The target was an immunity protein 35 domain-containing protein from an unclassified Novosphingobium.

Target sequence: MSSRRAPIPPLMLELSKLIVQIYRRQTMRRAFASFLVEKEREMGEHLSLAKGPDRLSTGWVFYYQSRAYVETSSINEMLVGHGPVIVADDGRVIEGSSMDRDPEEMLKR

Starting antibody Fv, with its heavy chain (HC) and light chain (LC) each numbered sequentially: VH: EVKLLESGGGLVKPGGSLKLSCTASGITLSEGRQSWVRQIPEKRLEWVASISGLGKARYPDSVAGRFTISRDNVRNILYLQMSSLRSEDTALYYCARGNFLDYWGQGTLVTVSS VL: DIVMTQAAFSNPVTLGTSASISCRSTKSLVWMGVINALYWYLQKPGQSPQLLIYQASNRASGVPNRFSSSGSGTDFTLRISRVEAEDVGVYYCAQLLEYPYTFGGGTKLEIK

Predicted complex (target, then binder):
Amino acid sequence: MSSRRAPIPPLMLELSKLIVQIYRRQTMRRAFASFLVEKEREMGEHLSLAKGPDRLSTGWVFYYQSRAYVETSSINEMLVGHGPVIVADDGRVIEGSSMDRDPEEMLKR
Amino acid sequence: EVKLLESGGGLVKPGGSLKLSCTASGITLSEGRQSWVRQIPEKRLEWVASISGLGKARYPDSVAGRFTISRDNVRNILYLQMSSLRSEDTALYYCARGNFLDYWGQGTLVTVSS
Amino acid sequence: DIVMTQAAFSNPVTLGTSASISCRSTKSLVWMGVINALYWYLQKPGQSPQLLIYQASNRASGVPNRFSSSGSGTDFTLRISRVEAEDVGVYYCAQLLEYPYTFGGGTKLEIK
Repeated sequence: MSSRRAPIPPLMLELSKLIVQIYRRQTMRRAFASFLVEKEREMGEHLSLAKGPDRLSTGWVFYYQSRAYVETSSINEMLVGHGPVIVADDGRVIEGSSMDRDPEEMLKR
Repeated sequence: EVKLLESGGGLVKPGGSLKLSCTASGITLSEGRQSWVRQIPEKRLEWVASISGLGKARYPDSVAGRFTISRDNVRNILYLQMSSLRSEDTALYYCARGNFLDYWGQGTLVTVSS
Repeated sequence: DIVMTQAAFSNPVTLGTSASISCRSTKSLVWMGVINALYWYLQKPGQSPQLLIYQASNRASGVPNRFSSSGSGTDFTLRISRVEAEDVGVYYCAQLLEYPYTFGGGTKLEIK
């Protein structure tokens, strides 16, 4: 059974692509923000985005640190022992360990 | 200049309690992590407590349930409440600051003996 | 728990010569592939410990450049070139990667 379709004007198609990109970026940022709030509770530290988000093949990678380190660059405020955080395009949030160095390998999990 | 000064050590019988203080100047304790580390004379150092900037406390199993780290942010004083003390708790107790323990006080001696 | 192992004594050294102090951990201390959460402290006679090296390779403020550190993962070495009398004391390594934080037993540096 065929559907009735009208051709989408070229400008409307470009606008719909932009809207999808904006929505995906907002969704990705919210997922990381929720992860960070939970991590702050778990660690008992104020945390901030230190690097990223950076694009991967099918997701985004974020690196976080203590807020004090991000604001002052004081090495004494630097946290260690945690890993990168991935928000995959399918919505999964993947927390890396201290041993994870390759975000693309983390996506294969 | 950072200064950390421990006090409150002394002689106590097994099963007793003692509260150590660490008065800080040159830093604001609520902005970071502090720890208590103890030293058995001329021997090992042992971490015994940490408190995070937001107040999360952590302990090793050897003292968990017996020691409580706390902080008075107004007076800028770090505390270690010790209870159910044992002879193996006899040590020199240091307060130390930061994620790297980059400054240590001079220590206060706790002796647990009958 | 991560166990940190040091020999209790270094070989006695002549003033002005080099010394090495080893430290071993039961688990890799590498964070993010590049940072080792290993720290060196010196306790001089009658004093509290002082930080010498942070993150396995960085000298703390005020530490002379004759102190250096190498190693990665589970094996670490502190080197002191041109040992001076003020270097006498006990050297502790520590891991601050994960709780419980743990220290080595200390290595006493002795002068001949």

All structures and binding effects described here were computed, not measured.

Trial 1 evaluated HC N99W for its effect on binding, and the prediction was unfavorable relative to the parent, the best design so far. The change put a large indole in place of a small polar amide in CDR-H3. Neither design could be placed reliably on the target, so no contact explained the loss.

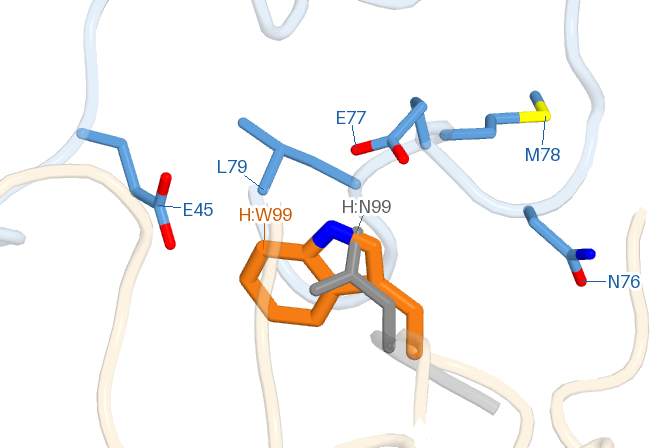
HC N99W near target N76, E77 and M78, with the old side chain in gray, the new one in orange and target residues in blue. Only one of the repeated predictions is pictured each time, with dashes for its possible hydrogen bonds; only those that persist from model to model count as bonds in the text.

In trial 2, per the model, LC W31I probably impaired recognition of the target. This CDR-L1 position exchanged a broad aromatic ring for a smaller, branched aliphatic group. Lost packing surface may have mattered, although the binding geometry was uncertain both before and after.

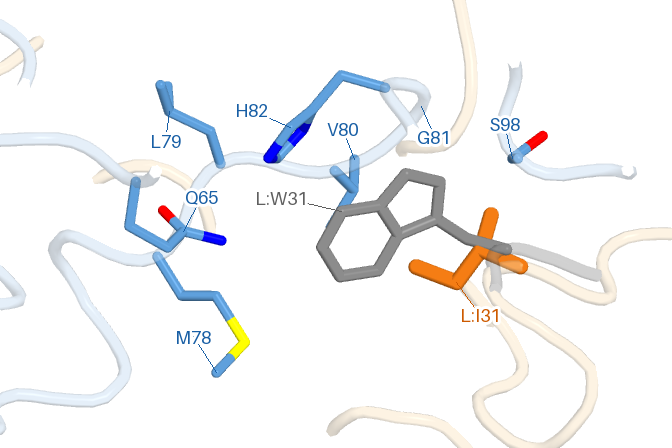
LC W31I with target M78, V80, G81, H82 and S98.

HC N99D, in trial 3, was expected to lower affinity. Aspartate kept roughly the shape of asparagine but added a negative charge and removed the side chain's hydrogen-bond donor. There was no dependable pose to show which difference counted.

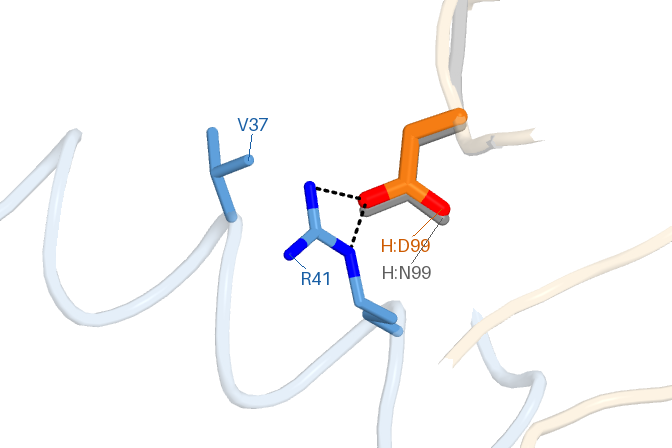
HC N99D near target V37 and R41, with the parent laid onto the variant's pose.

In trial 4, the HC R33H variant seemed, in the model, to bind about as strongly as the parent. The shorter, mostly neutral histidine in CDR-H1 only grazed target E45, and the parent offered no reliable arginine contacts for comparison. The change was not kept.

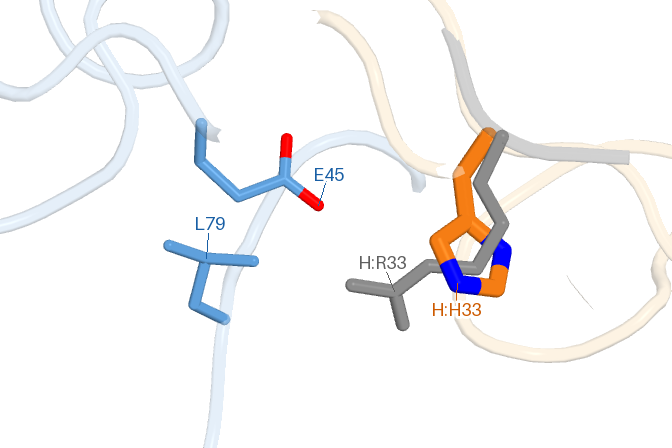
HC R33H beside target E45 and L79.

Trial 5 assessed LC Y101F, and the computed effect on binding was neutral. The change removed a hydroxyl from a CDR-L3 ring. The phenylalanine made no consistent contact with the target, which may explain the indifference, and tyrosine stayed.

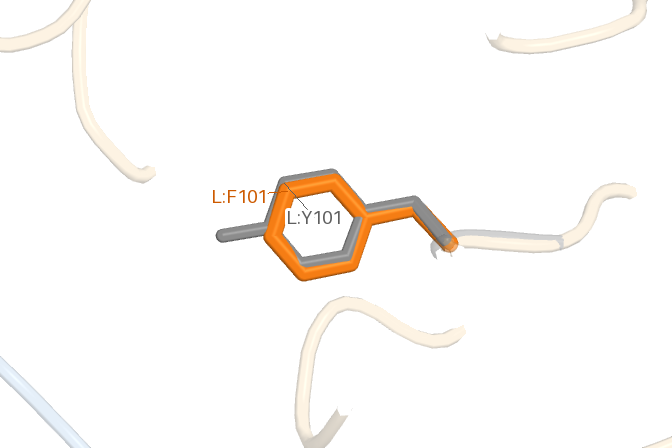
LC Y101F, with no target residue close enough to be drawn.

According to the model, HC R58G in trial 6 probably weakened recognition. Glycine removed a long, positively charged side chain from CDR-H2 and gave the backbone more freedom. Either could have been costly, but neither complex was defined well enough to tell.

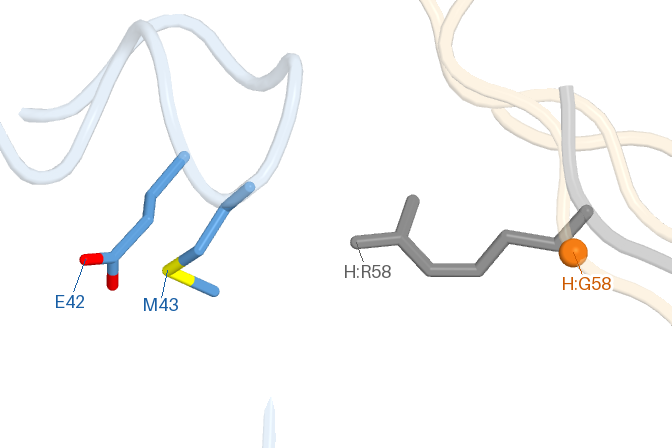
HC R58G near target E42 and M43.

HC L54M, in trial 7, was expected to leave affinity intact. The CDR-H2 methionine lay against target G44, E45 and H46, and its backbone hydrogen-bonded to that of G44. A flexible hydrophobic side chain thus appeared acceptable here, but it brought no clear advantage and leucine was retained.

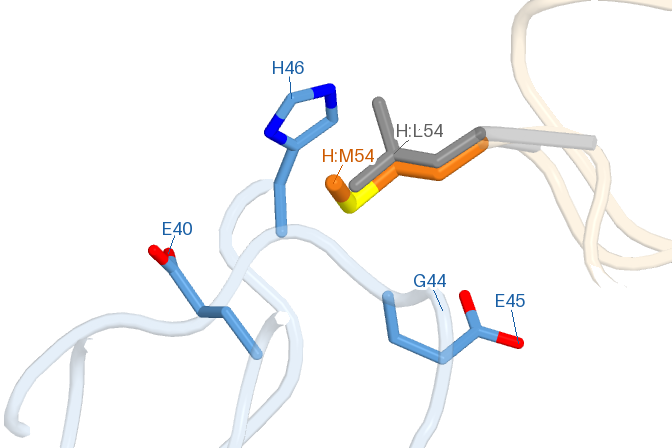
HC L54M with target G44, E45 and H46.

In trial 8, the LC W31Y variant appeared, by prediction, to bind less strongly than the parent. Neither had a trustworthy pose. Since both isoleucine and tyrosine had fallen short, the position seemed to favor the indole itself over just any hydrophobic or aromatic group. The starting design remained the parent.

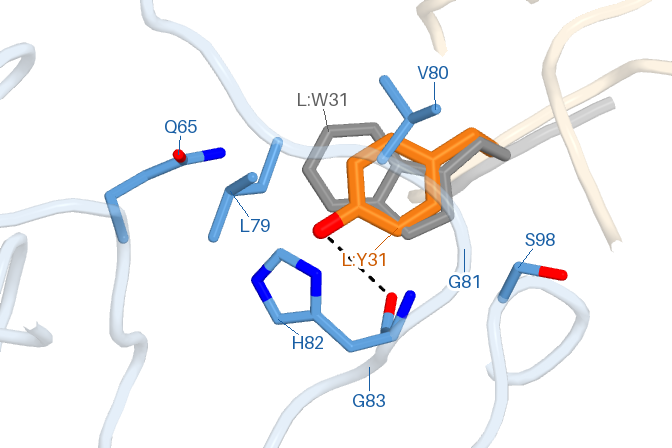
LC W31Y with target V80, G81, H82 and S98.

Trial 9 evaluated LC M32L, and the predicted effect on binding was strongly favorable. Where the parent had lacked a settled pose, this CDR-L1 leucine rested against target S98, and the two backbones shared a hydrogen bond. Methionine has the same backbone groups, so the benefit presumably came from side-chain shape: the less flexible leucine may have helped seat the loop. This variant became the parent.

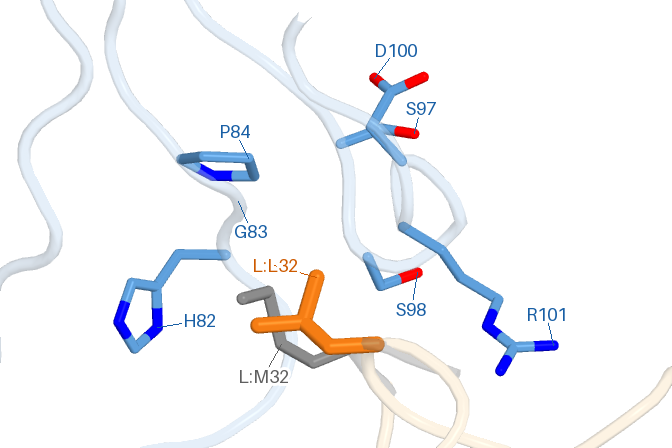
LC M32L among target H82, P84, S97, S98 and R101.

In trial 10, per the model, HC S52K probably impaired recognition severely. In the new parent, this CDR-H2 serine hydrogen-bonded to the backbone of target G44 and fitted against G44 and E45. With lysine, the binder could no longer be placed reliably. A long side chain probably could not fit where a short hydroxyl had approached the target's main chain so closely.

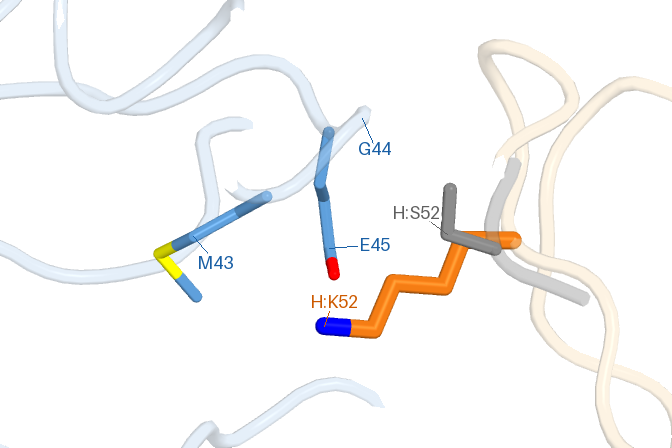
HC S52K beside target M43, G44 and E45.

HC L54T, in trial 11, was expected to lower affinity sharply. Leucine had made the same contacts seen earlier for methionine, covering target G44, E45 and H46 and pairing backbones with G44. Threonine left the pose uncertain. Being shorter, more polar and branched next to the backbone, it probably lacked the hydrophobic reach that the other two shared.

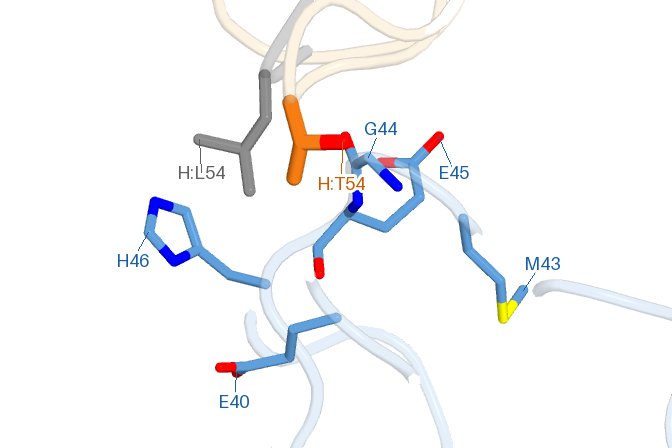
HC L54T near target G44, E45 and H46, with the variant laid onto the parent's pose.

In trial 12, the LC L32I variant seemed, in the model, to bind far less strongly than the parent. Leucine's packing and backbone hydrogen bond with target S98 gave way to an ill-defined complex. The two residues are isomers, so shape was the likely cause, with isoleucine's beta branch perhaps disturbing the loop. Together with the original methionine, this suggested that hydrophobicity alone was not enough.

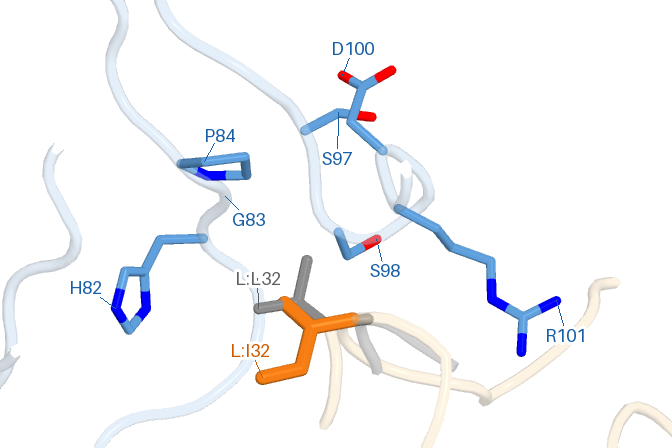
LC L32I among target H82, P84, S97, S98 and R101.

Trial 13 assessed LC G33K, and the prediction for binding was strongly unfavorable. The CDR-L1 glycine had only brushed target R101, and the lysine variant had no dependable placement. So slight a contact hardly explained the loss. Lysine may have been repelled by the arginine, or the loop may have needed glycine's backbone freedom.

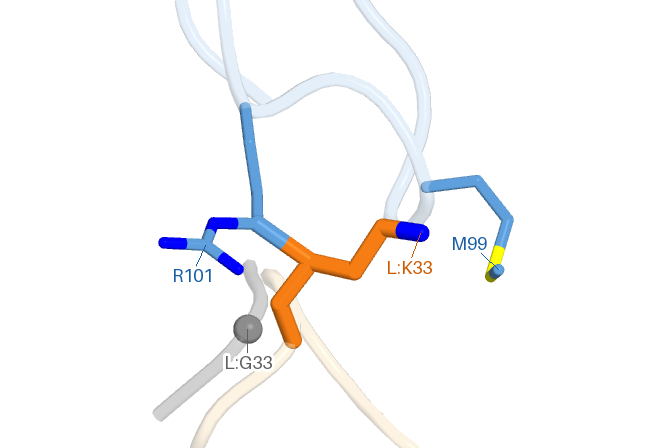
LC G33K near target M99 and R101.

Trial 14 repeated HC N99D, now alongside LC L32, and by the model's account it probably damaged recognition badly. The parent's asparagine hydrogen-bonded to the backbone of target N76, E77 and M78, whereas the variant found no settled pose. A charged aspartate side chain cannot donate hydrogen bonds to backbone carbonyls, and it would have sat near acidic target E77. Either factor could also have contributed to its earlier loss.

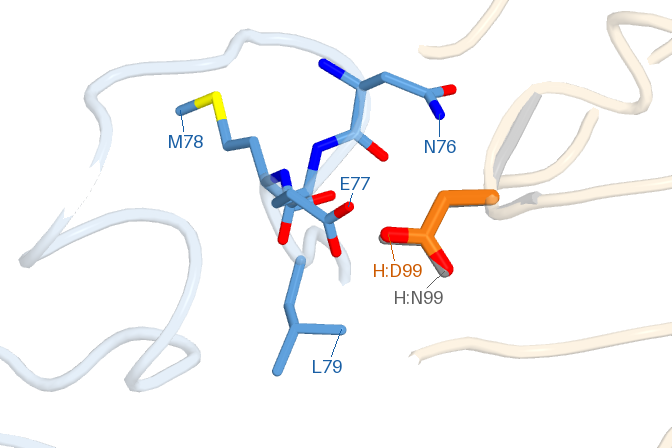
HC N99D near target N76, E77 and M78, with the variant laid onto the parent's pose.

HC F100M, in trial 15, was expected to raise affinity. At this CDR-H3 position, both phenylalanine and methionine leaned on target I75 and N76, so the local partners did not explain the gain. Elsewhere, HC R58 acquired a hydrogen bond to the backbone of target E42. The more pliable methionine may have let the heavy chain settle a little differently. The change was carried forward with LC M32L.

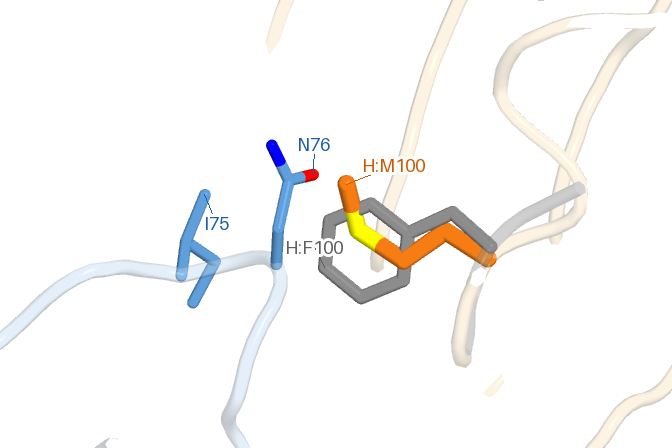
HC F100M beside target I75 and N76.

In trial 16, the HC G53K variant appeared, by prediction, to bind more strongly than the parent. The CDR-H2 glycine had made only glancing contact with target G44 and E45, while lysine reached target E77 and formed a salt bridge. Meanwhile, HC S52 lost its packing against target E45, and HC N99 lost its hydrogen bond to the backbone of target E77. The new charge pair apparently outweighed both losses, and this variant became the parent.

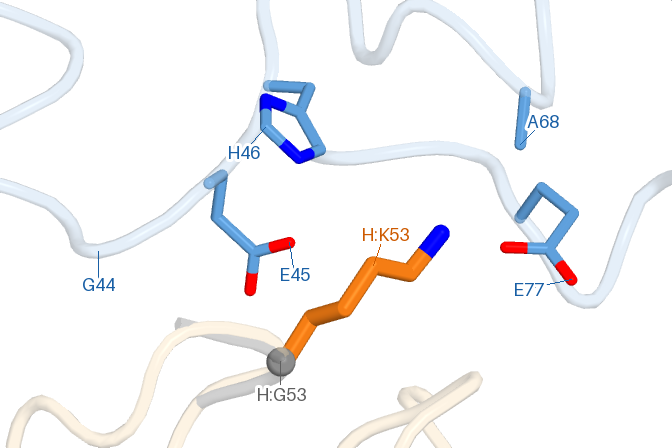
HC G53K with target G44, E45 and E77.

Trial 17 evaluated LC Y54L, and the computed effect on binding was neutral. Both side chains at this framework position touched target I75, suggesting that a nonpolar surface sufficed without the ring or hydroxyl. LC K27 also gained contact with target M99, with no evident net benefit. The change was not adopted.

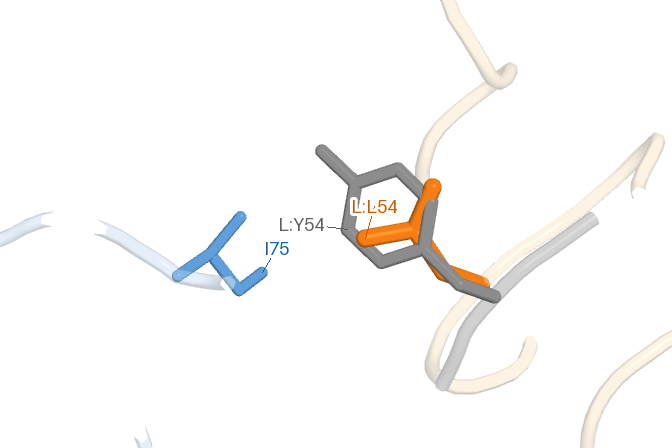
LC Y54L beside target I75.

The best design overall carried HC G53K/F100M and LC M32L. It was predicted to bind far better than the start, and its interface was modelled with confidence.

Final design: VH: EVKLLESGGGLVKPGGSLKLSCTASGITLSEGRQSWVRQIPEKRLEWVASISKLGKARYPDSVAGRFTISRDNVRNILYLQMSSLRSEDTALYYCARGNMLDYWGQGTLVTVSS VL: DIVMTQAAFSNPVTLGTSASISCRSTKSLVWLGVINALYWYLQKPGQSPQLLIYQASNRASGVPNRFSSSGSGTDFTLRISRVEAEDVGVYYCAQLLEYPYTFGGGTKLEIK

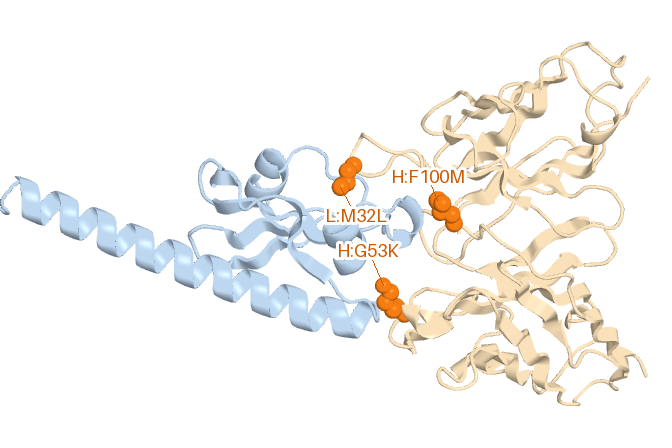
The whole final complex, with the target in pale blue, the binder in pale orange and the side chains that differ from the start as orange spheres.

Taken together, the predictions favored a binder that hydrogen-bonded to the target's exposed backbone and surrounded those bonds with well-shaped hydrophobic groups. In CDR-L1, this meant tryptophan at LC 31, which spread over target M78, V80, G81, H82 and S98 and bonded to the H82 backbone. It also meant leucine at LC 32 against target S98, followed by glycine at LC 33. LC I35, never varied, added packing against target M78.

Along target residues 75 to 78, the predictions favored a neutral amide at HC 99, bonding to the backbone of target N76 and M78, and methionine over phenylalanine at HC 100. Either tyrosine or leucine at LC 54 served to cover target I75.

Along target residues 42 to 46, they favored a small hydrogen-bonding serine at HC 52, leucine or methionine at HC 54, and arginine at HC 58 reaching the backbone of target E42, while HC K56 lay against target M43. Positive charge suited positions with an acidic partner: HC K53 paired with target E77 and HC R33 with target E45, although histidine at HC 33 had been tolerated in the starting design.

The predictions argued against lysine at the close-fitting HC 52 or at LC 33 near target R101, against aspartate or tryptophan at HC 99, and against shrinking LC W31 or HC R58. They also disfavored the beta-branched replacements tried at HC 54 and LC 32, where the binder's backbone paired directly with the target's.